# Single and paired edits of a minibinder against a PA2169 family protein

The target is a PA2169 family four-helix-bundle protein from a Gammaproteobacteria bacterium.

Target sequence: MNEAKTISTLNNLIETCKDGEQGFLDCAEQVTDKGIKSKLEERAHRCAEGVRELQEQVKQLGEEPETSSSTTGTMHRGWVNFKAKITAQSDKSILEEVERGEDIALKSYRKALDADLPADIHKIVERQYKGVEQNYKEVREMRERATSPRSPR

Starting binder sequence: DDDDEEELERLIRRFERMLRYLRRQRDRNPNRPEYDRAIRILERALRILERNDPDGFEEMDDLLDEFIEIYAILR

The predicted pose of the binder on its target:
Amino acid sequence: MNEAKTISTLNNLIETCKDGEQGFLDCAEQVTDKGIKSKLEERAHRCAEGVRELQEQVKQLGEEPETSSSTTGTMHRGWVNFKAKITAQSDKSILEEVERGEDIALKSYRKALDADLPADIHKIVERQYKGVEQNYKEVREMRERATSPRSPR
Amino acid sequence: DDDDEEELERLIRRFERMLRYLRRQRDRNPNRPEYDRAIRILERALRILERNDPDGFEEMDDLLDEFIEIYAILR
């Protein structure tokens, strides 16, 4: 039945968004540029809003929603954070890790939109997907601006 | 730094926990060779973490990218 699959799909997205939320917060603590830090913190807040929206849909279907990030995401963030501390990574390198996380999120949303979701839920997921696409573009632009202009192209 | 060593130990324990989980899943799913590949990746990753040698850190990035892709197939 579509209801159980719908709940599973939403819970997978919730995990993805929790990974994104924590990922943005961790990277915000690591970057040195205050503008980049502020933007990453704003993205974490938007992830949290998206999580609550998806959790409400799971609750309306009569189940308790996912509340935590994924195990693989936690492993990956733990490694990235440890590496960044001991290698003194640049803001550009930190933003590259954010882009990798956003690419994962985009893939998760595309997979969810390919599922046979009820129309009202599909509409929510599609709107969130478009927001993640915009986030990805903005992160890429920040990373490119973090590159020193010393070397003409 | 003492905080760095504690963080590394927590990371190692996290990877070890996933490795134990994957070994149990392999035993339950003998027709899924992706479990063997995921296990080999984590075993290599753990060796890099346990040695804590920066020379292995670039390899670690590649290992985790591959692991995440394989794990997504297994979920």
């Amino acid at each position: 039945m579509n209801e159980a699959k719908t709940i599973s799909t939403l819970n997978n997205l919730i995990e993805t968004c929790k990974d994104g939320e924590q990922g943005f917060l961790d990277c915000a603590e690591q970057v040195t540029d205050k503008g980049i830090k502020s933007k990453l913190e704003e993205r974490a807040h938007r992830c949290a809003e998206g999580v609550r929206e998806l959790q409400e849909q799971v609750k309306q279907l009569g189940e308790e929603p996912e509340t935590s990030s994924s195990t693989t995401g936690t492993m990956h963030r733990g490694w990235v954070n440890f590496k960044a501390k001991i290698t003194a990574q640049s803001d550009k390198s930190i933003l590259e890790e954010v882009e990798r996380g956003e690419d994962i999120a985009l893939k998760s949303y595309r997979k969810a939109l390919d599922a046979d979701l009820p129309a009202d839920i599909h509409k929510i997921v599609e709107r969130q997907y478009k927001g993640v696409e915009q986030n990805y573009k903005e992160v890429r632009e920040m990373r490119e601006r973090a590159t020193s202009p010393r070397s003409p192209r | 730094d003492d905080d760095d060593e504690e963080e590394l130990e927590r990371l190692i324990r996290r990877f070890e926990r996933m490795l134990r989980y994957l070994r149990r899943q392999r035993d339950r799913n003998p027709n899924r060779p992706e479990y063997d590949r995921a296990i080999r990746i984590l075993e290599r990753a753990l060796r890099i973490l346990e040695r804590n040698d920066p020379d292995g850190f670039e390899e670690m990035d590649d290992l985790l990218d591959e692991f995440i892709e394989i794990y997504a197939i297994l979920r």

All structures and binding effects described here are computed predictions, not measurements.

## 1. M60F

M60F is predicted to bind better than the parent, the best design so far. In binder helix 3, methionine and phenylalanine both lie against target W79. The contact partner is unchanged, but a rigid aromatic ring may fit the indole better than a flexible chain does. F60 is carried forward.

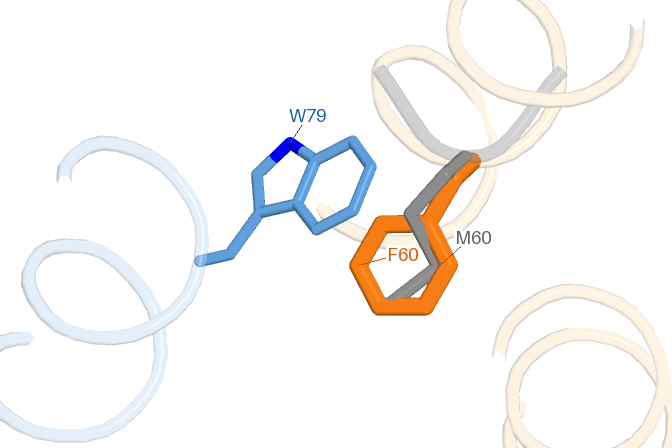
M60F beside target W79, with the old side chain in gray, the new one in orange and target residues in blue. Here and below, any dashes link polar atoms that lie close in one sampled model; the description keeps to bonds found in a majority of the models.

## 2. F57V

F57V is likely a wash, and the parent stands. In helix 3, F57 rests on target W79, K83, I86 and T87, whereas valine reaches only W79 and K83. Binder D4 also loses its salt bridge to target K85, while binder E7 gains packing there. A smaller nonpolar residue appears sufficient.

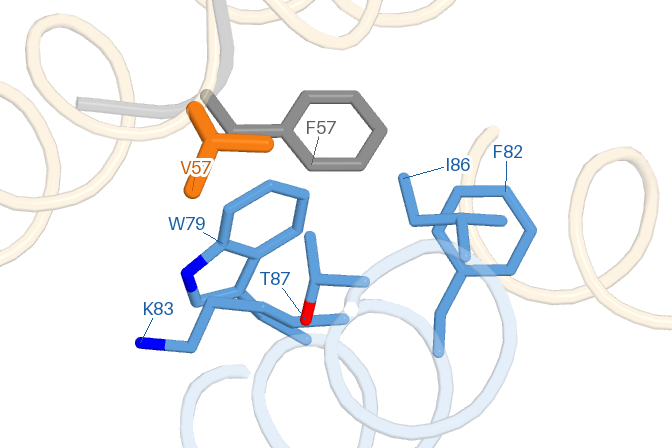
F57V with target W79, F82, K83, I86 and T87.

## 3. Y71K

For Y71K, the predicted outcome is a loss of affinity. The helix 3 tyrosine lies against target T72, which lysine only grazes. A flexible, charged chain seems a poor substitute for the ring's flat surface, and Y71 stays.

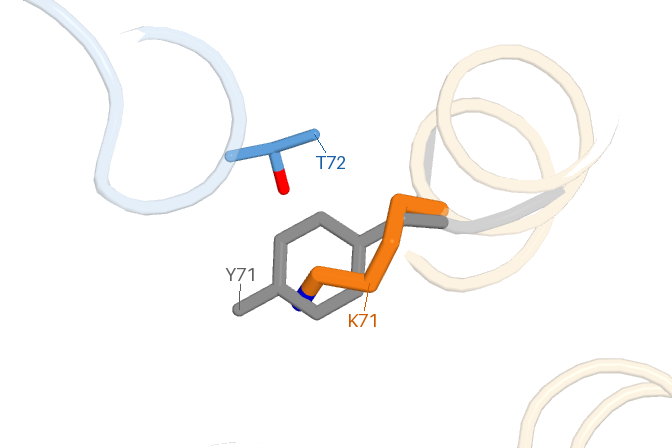
Y71K near target T72, with the old binder superposed on the new pose.

## 4. P54L

Against the parent, P54L is modelled as equivalent and is not kept. The helix 3 proline brushes target I86, and leucine brushes both I86 and T87. This position probably lies too far toward the rim for added hydrophobic surface to matter.

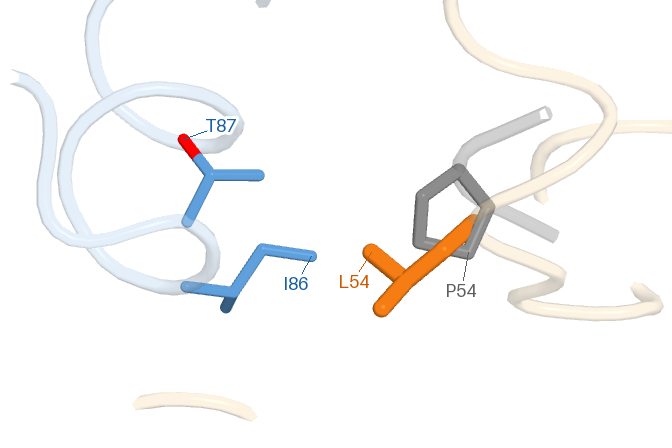
P54L with target I86 and T87.

## 5. Y71G

Y71G is likely a setback. Glycine gives up the packing on target T72 and makes no lasting contact, although binder E69 gains a salt bridge to target K107. Glycine may also loosen helix 3, but the loss shared with Y71K points to the ring's packing. Y71 stays.

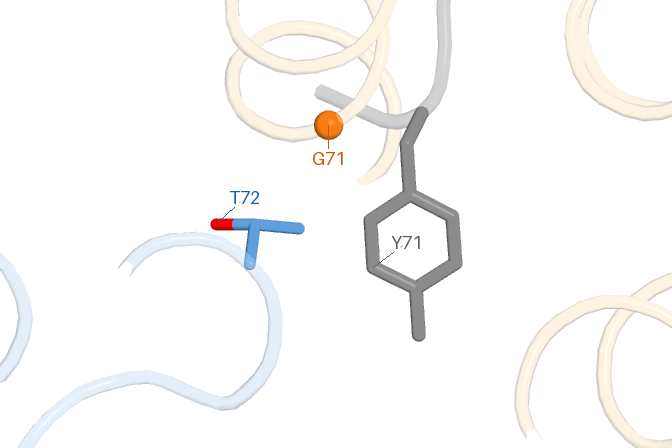
Y71G near target T72.

## 6. L11P and L64E

For L11P with L64E, the predicted outcome is a large loss of affinity. In the parent, L11 of helix 1 covers target G78, W79 and F82, and L64 of helix 3 covers target H76 and W79. The variant cannot be placed reliably, so its contacts are unknown. Proline could disrupt the helix and glutamate could bury a charge, but their effects cannot be separated. Neither is kept.

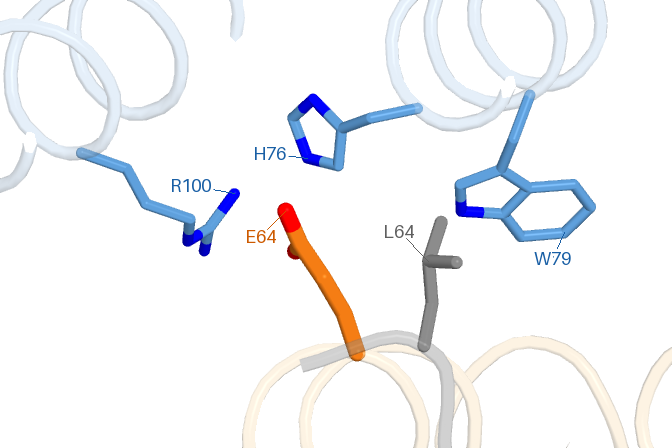
L64E with target H76, W79 and R100, the variant superposed on the parent's pose.

## 7. E7M

E7M is computed to be on a par with the parent. In helix 1, E7 contacts target F82 and forms a salt bridge with K85. Methionine instead lies along target N81, F82 and K85. The extra packing may offset the lost charge pair, and E7 stays.

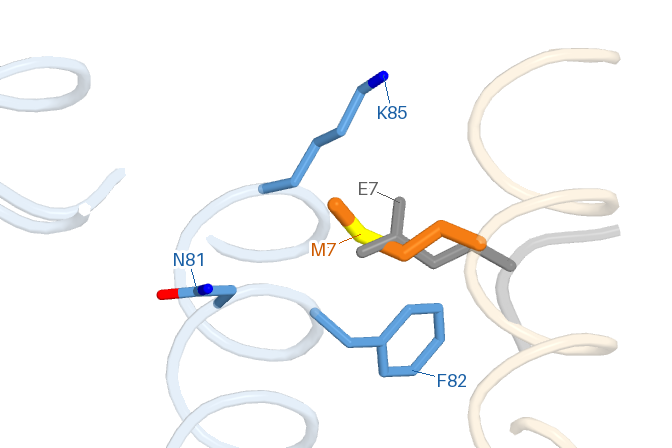
E7M with target N81, F82 and K85.

## 8. F67Y

F67Y is likely a step backward and is dropped. The helix 3 ring moves its contact from target M75 to T72, and binder R14 also loses M75. Elsewhere, binder L42, I68 and E69 gain contacts with target M75, I104 and K107, respectively, without making up the difference. The added hydroxyl may be awkward to accommodate beside the nonpolar M75.

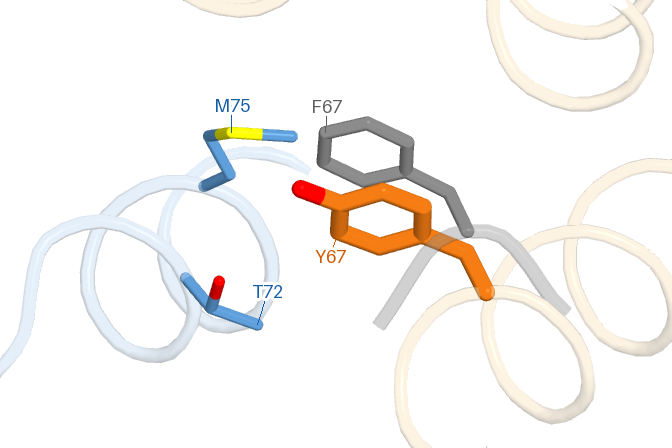
F67Y with target T72 and M75.

## 9. A72M

For A72M, the predicted outcome is a gain of affinity. Alanine in helix 3 has no persistent target contact, whereas methionine reaches target I104 and makes a backbone hydrogen bond to K111. Binder I68 also settles on I104, binder E69 pairs with target K107, and binder E7 gains packing on target K85. The E69 pairing also arises with Y71G and F67Y, so the new nonpolar cover on I104 is the likelier explanation. M72 is carried forward.

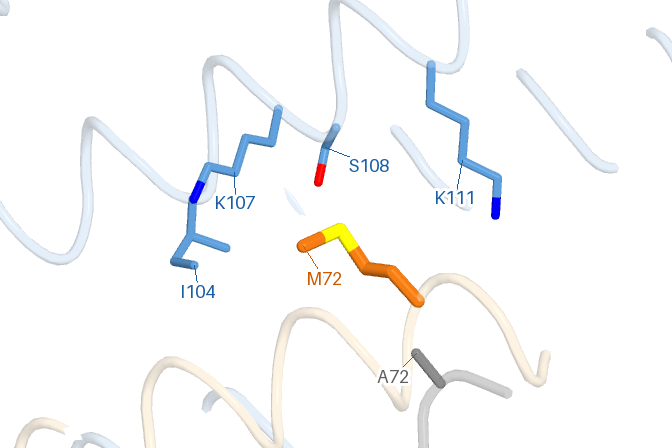
A72M with target I104, K107, S108 and K111.

## 10. M18F

Compared with the parent, M18F is predicted to bind equally well. The helix 1 methionine contacts target T71 and M75, and phenylalanine adds T72. Binder M72 gains target K107, but binder F67 loses M75. The larger ring seems to redistribute packing without improving it, and M18 stays.

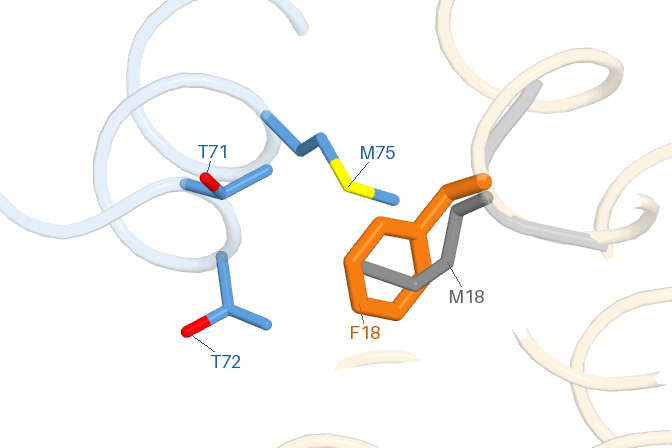
M18F with target T71, T72 and M75.

## 11. R14L

R14L is likely neutral and is not adopted. Arginine and leucine at this helix 1 position both lie against target T74 and M75, suggesting that the aliphatic portion matters more than the charge. Binder M72 gains target K107, while binder D4 and F67 lose target I86 and T72, respectively.

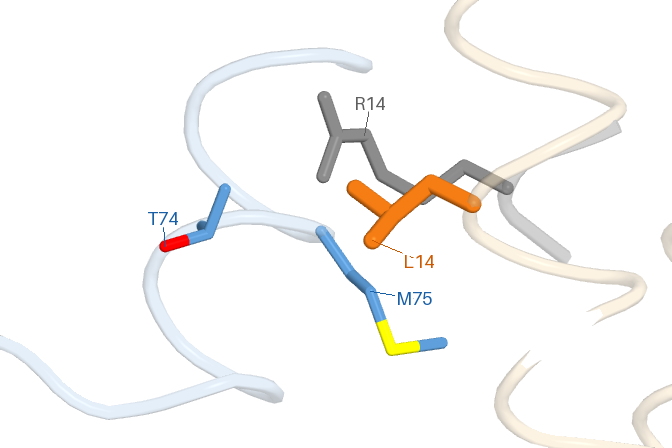
R14L with target T74 and M75.

## 12. M72D

For M72D, the prediction is weaker binding. Aspartate replaces methionine's packing on target I104 and backbone hydrogen bond to K111 with a salt bridge to K111. Binder I68 shifts from target I104 to T72. As with alanine, I104 loses its cover, and the charge pair apparently cannot compensate. M72 stays.

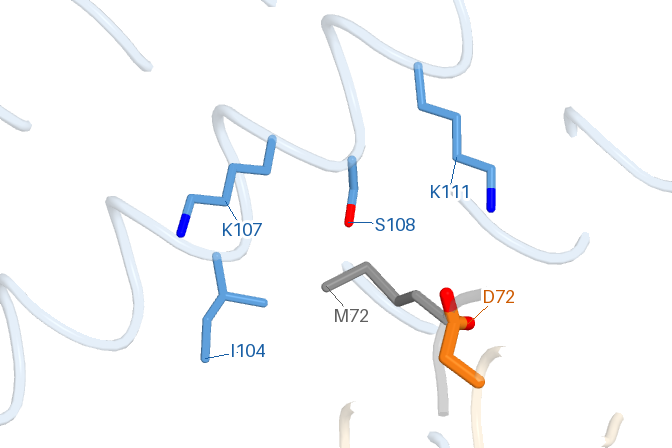
M72D with target I104, K107, S108 and K111.

## 13. E7L and F57E

E7L with F57E is modelled as worse than the parent, and neither is kept. Binder L7 contacts target F82 and K85 but forfeits the K85 salt bridge. Binder E57 keeps target W79 and K83 and forms a salt bridge with the latter, but loses F82, I86 and T87. Because E7M and F57V are tolerated, charge beside W79 is a plausible cause, although this variant does not isolate it.

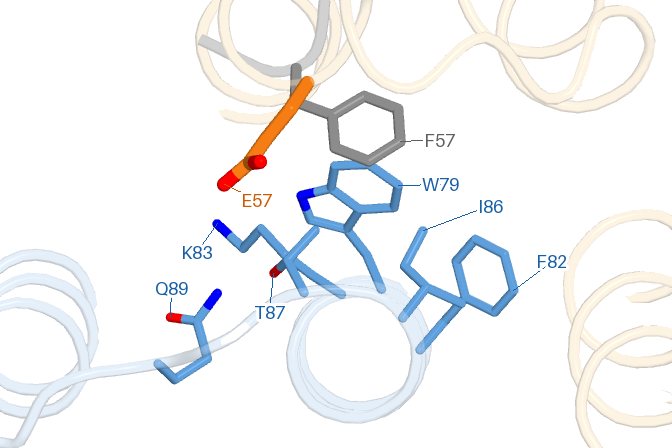
F57E with target W79, F82, K83, I86, T87 and Q89.

## 14. L64Q

L64Q is likely a major setback. Glutamine still lies against target H76 and W79 and adds a hydrogen bond to H76, while binder F67 loses target M75. Burying an amide probably costs more in desolvation than the new bond returns. This reading also fits the variant containing L64E, and L64 stays.

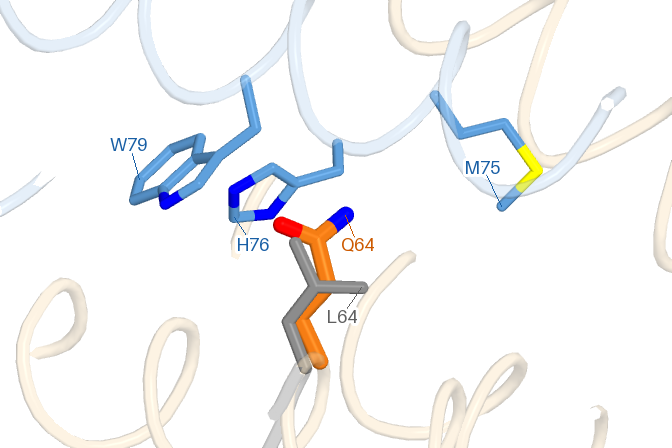
L64Q with target M75, H76 and W79.

## 15. D61E and D65T

For D61E with D65T, both in helix 3, the predicted outcome is essentially unchanged affinity. Binder E61 keeps aspartate's hydrogen bond to target W79, salt bridge to K83 and proximity to the like-charged E97. It adds packing on W79 and a salt bridge to R100. Binder T65 loses its own R100 salt bridge and only skims R100 and I104, while binder I68 gains target T72. These changes may cancel, and the parent stands.

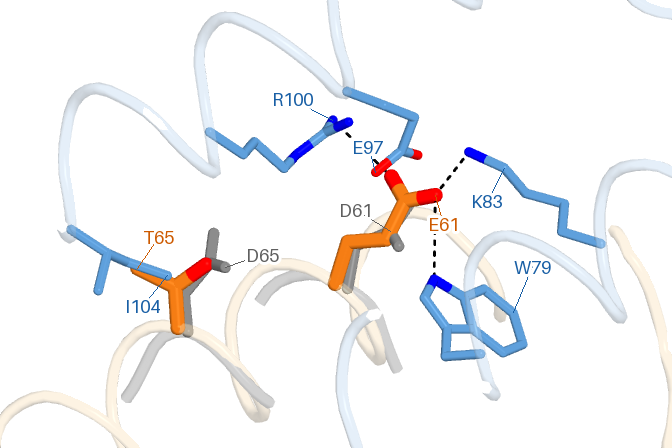
D61E and D65T with target W79, K83, E97, R100 and I104.

## 16. L8G

Against the parent, L8G is predicted to be equivalent. The helix 1 leucine rests on target F82, which glycine hardly reaches. Binder L49 of helix 2 gains contact with F82 and may make up for the missing side chain. L8 stays.

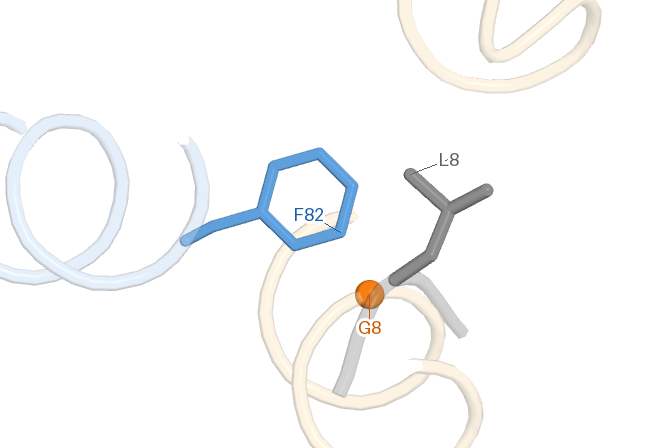
L8G near target F82.

## 17. D65V and R75K

D65V with R75K is likely an improvement. Valine in helix 3 trades aspartate's salt bridge to target R100 for packing on R100 and I104. At the binder's C terminus, lysine keeps the salt bridge to target E15 but loses arginine's hydrogen bond and packing with N12. Further cover on I104 is a plausible explanation, but neither edit is tested alone. Both are carried forward.

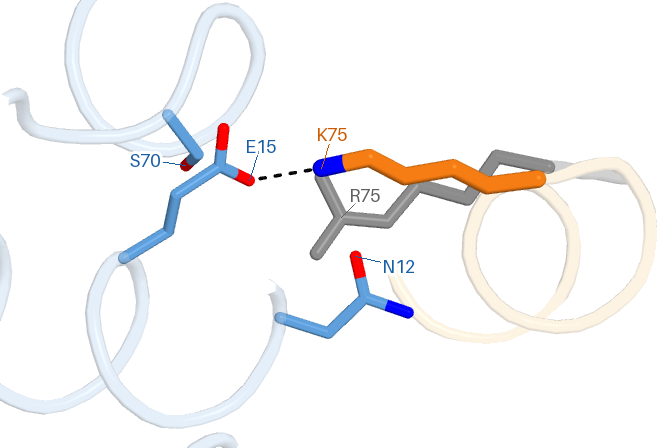
R75K with target N12, E15 and S70.

## Final design and target preferences

The best design combines M60F, D65V, A72M and R75K and is predicted to bind far better than the starting binder. In its confidently modelled interface, binder V65 and I68 cover target I104, while binder M72 now rests on target S108.

Final binder sequence: DDDDEEELERLIRRFERMLRYLRRQRDRNPNRPEYDRAIRILERALRILERNDPDGFEEFDDLLVEFIEIYMILK

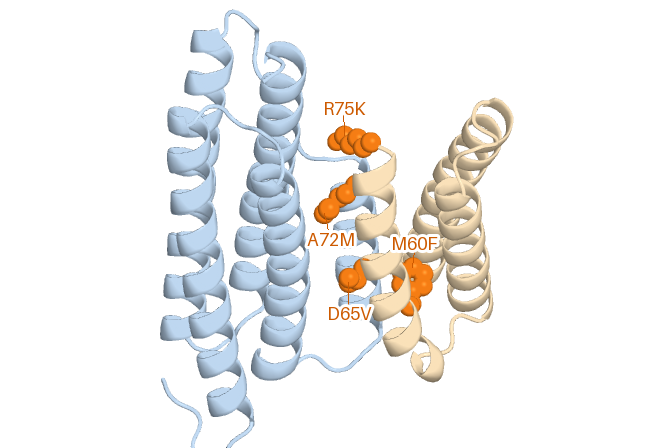
The final complex, with the target in pale blue, the binder in pale orange and side chains that differ from the start as orange spheres.

The predictions favor nonpolar cover over target M75, H76, W79 and F82. On the binder, this means leucine at 64, phenylalanine at 60 and 67, and probably leucine at 11 and a hydrophobic residue at 57. They also favor binder Y71 against target T72, and nonpolar side chains facing the target's I104 region: methionine at 72 and, less certainly, valine at 65. Binder D61, E69 and K75 supply salt bridges to target K83 and R100, K107, and E15, respectively, though their individual value is untested. Binder positions 7, 8, 14, 18 and 54 tolerate the single substitutions tried.

The predictions disfavor a polar residue at binder position 64, a hydroxyl on the ring at 67, lysine or glycine at 71 and aspartate at 72. Proline at 11 and glutamate at 57 are suspect, but appear only in paired edits. On this surface, a new hydrogen bond or salt bridge is not expected to repay the loss of well-placed nonpolar packing.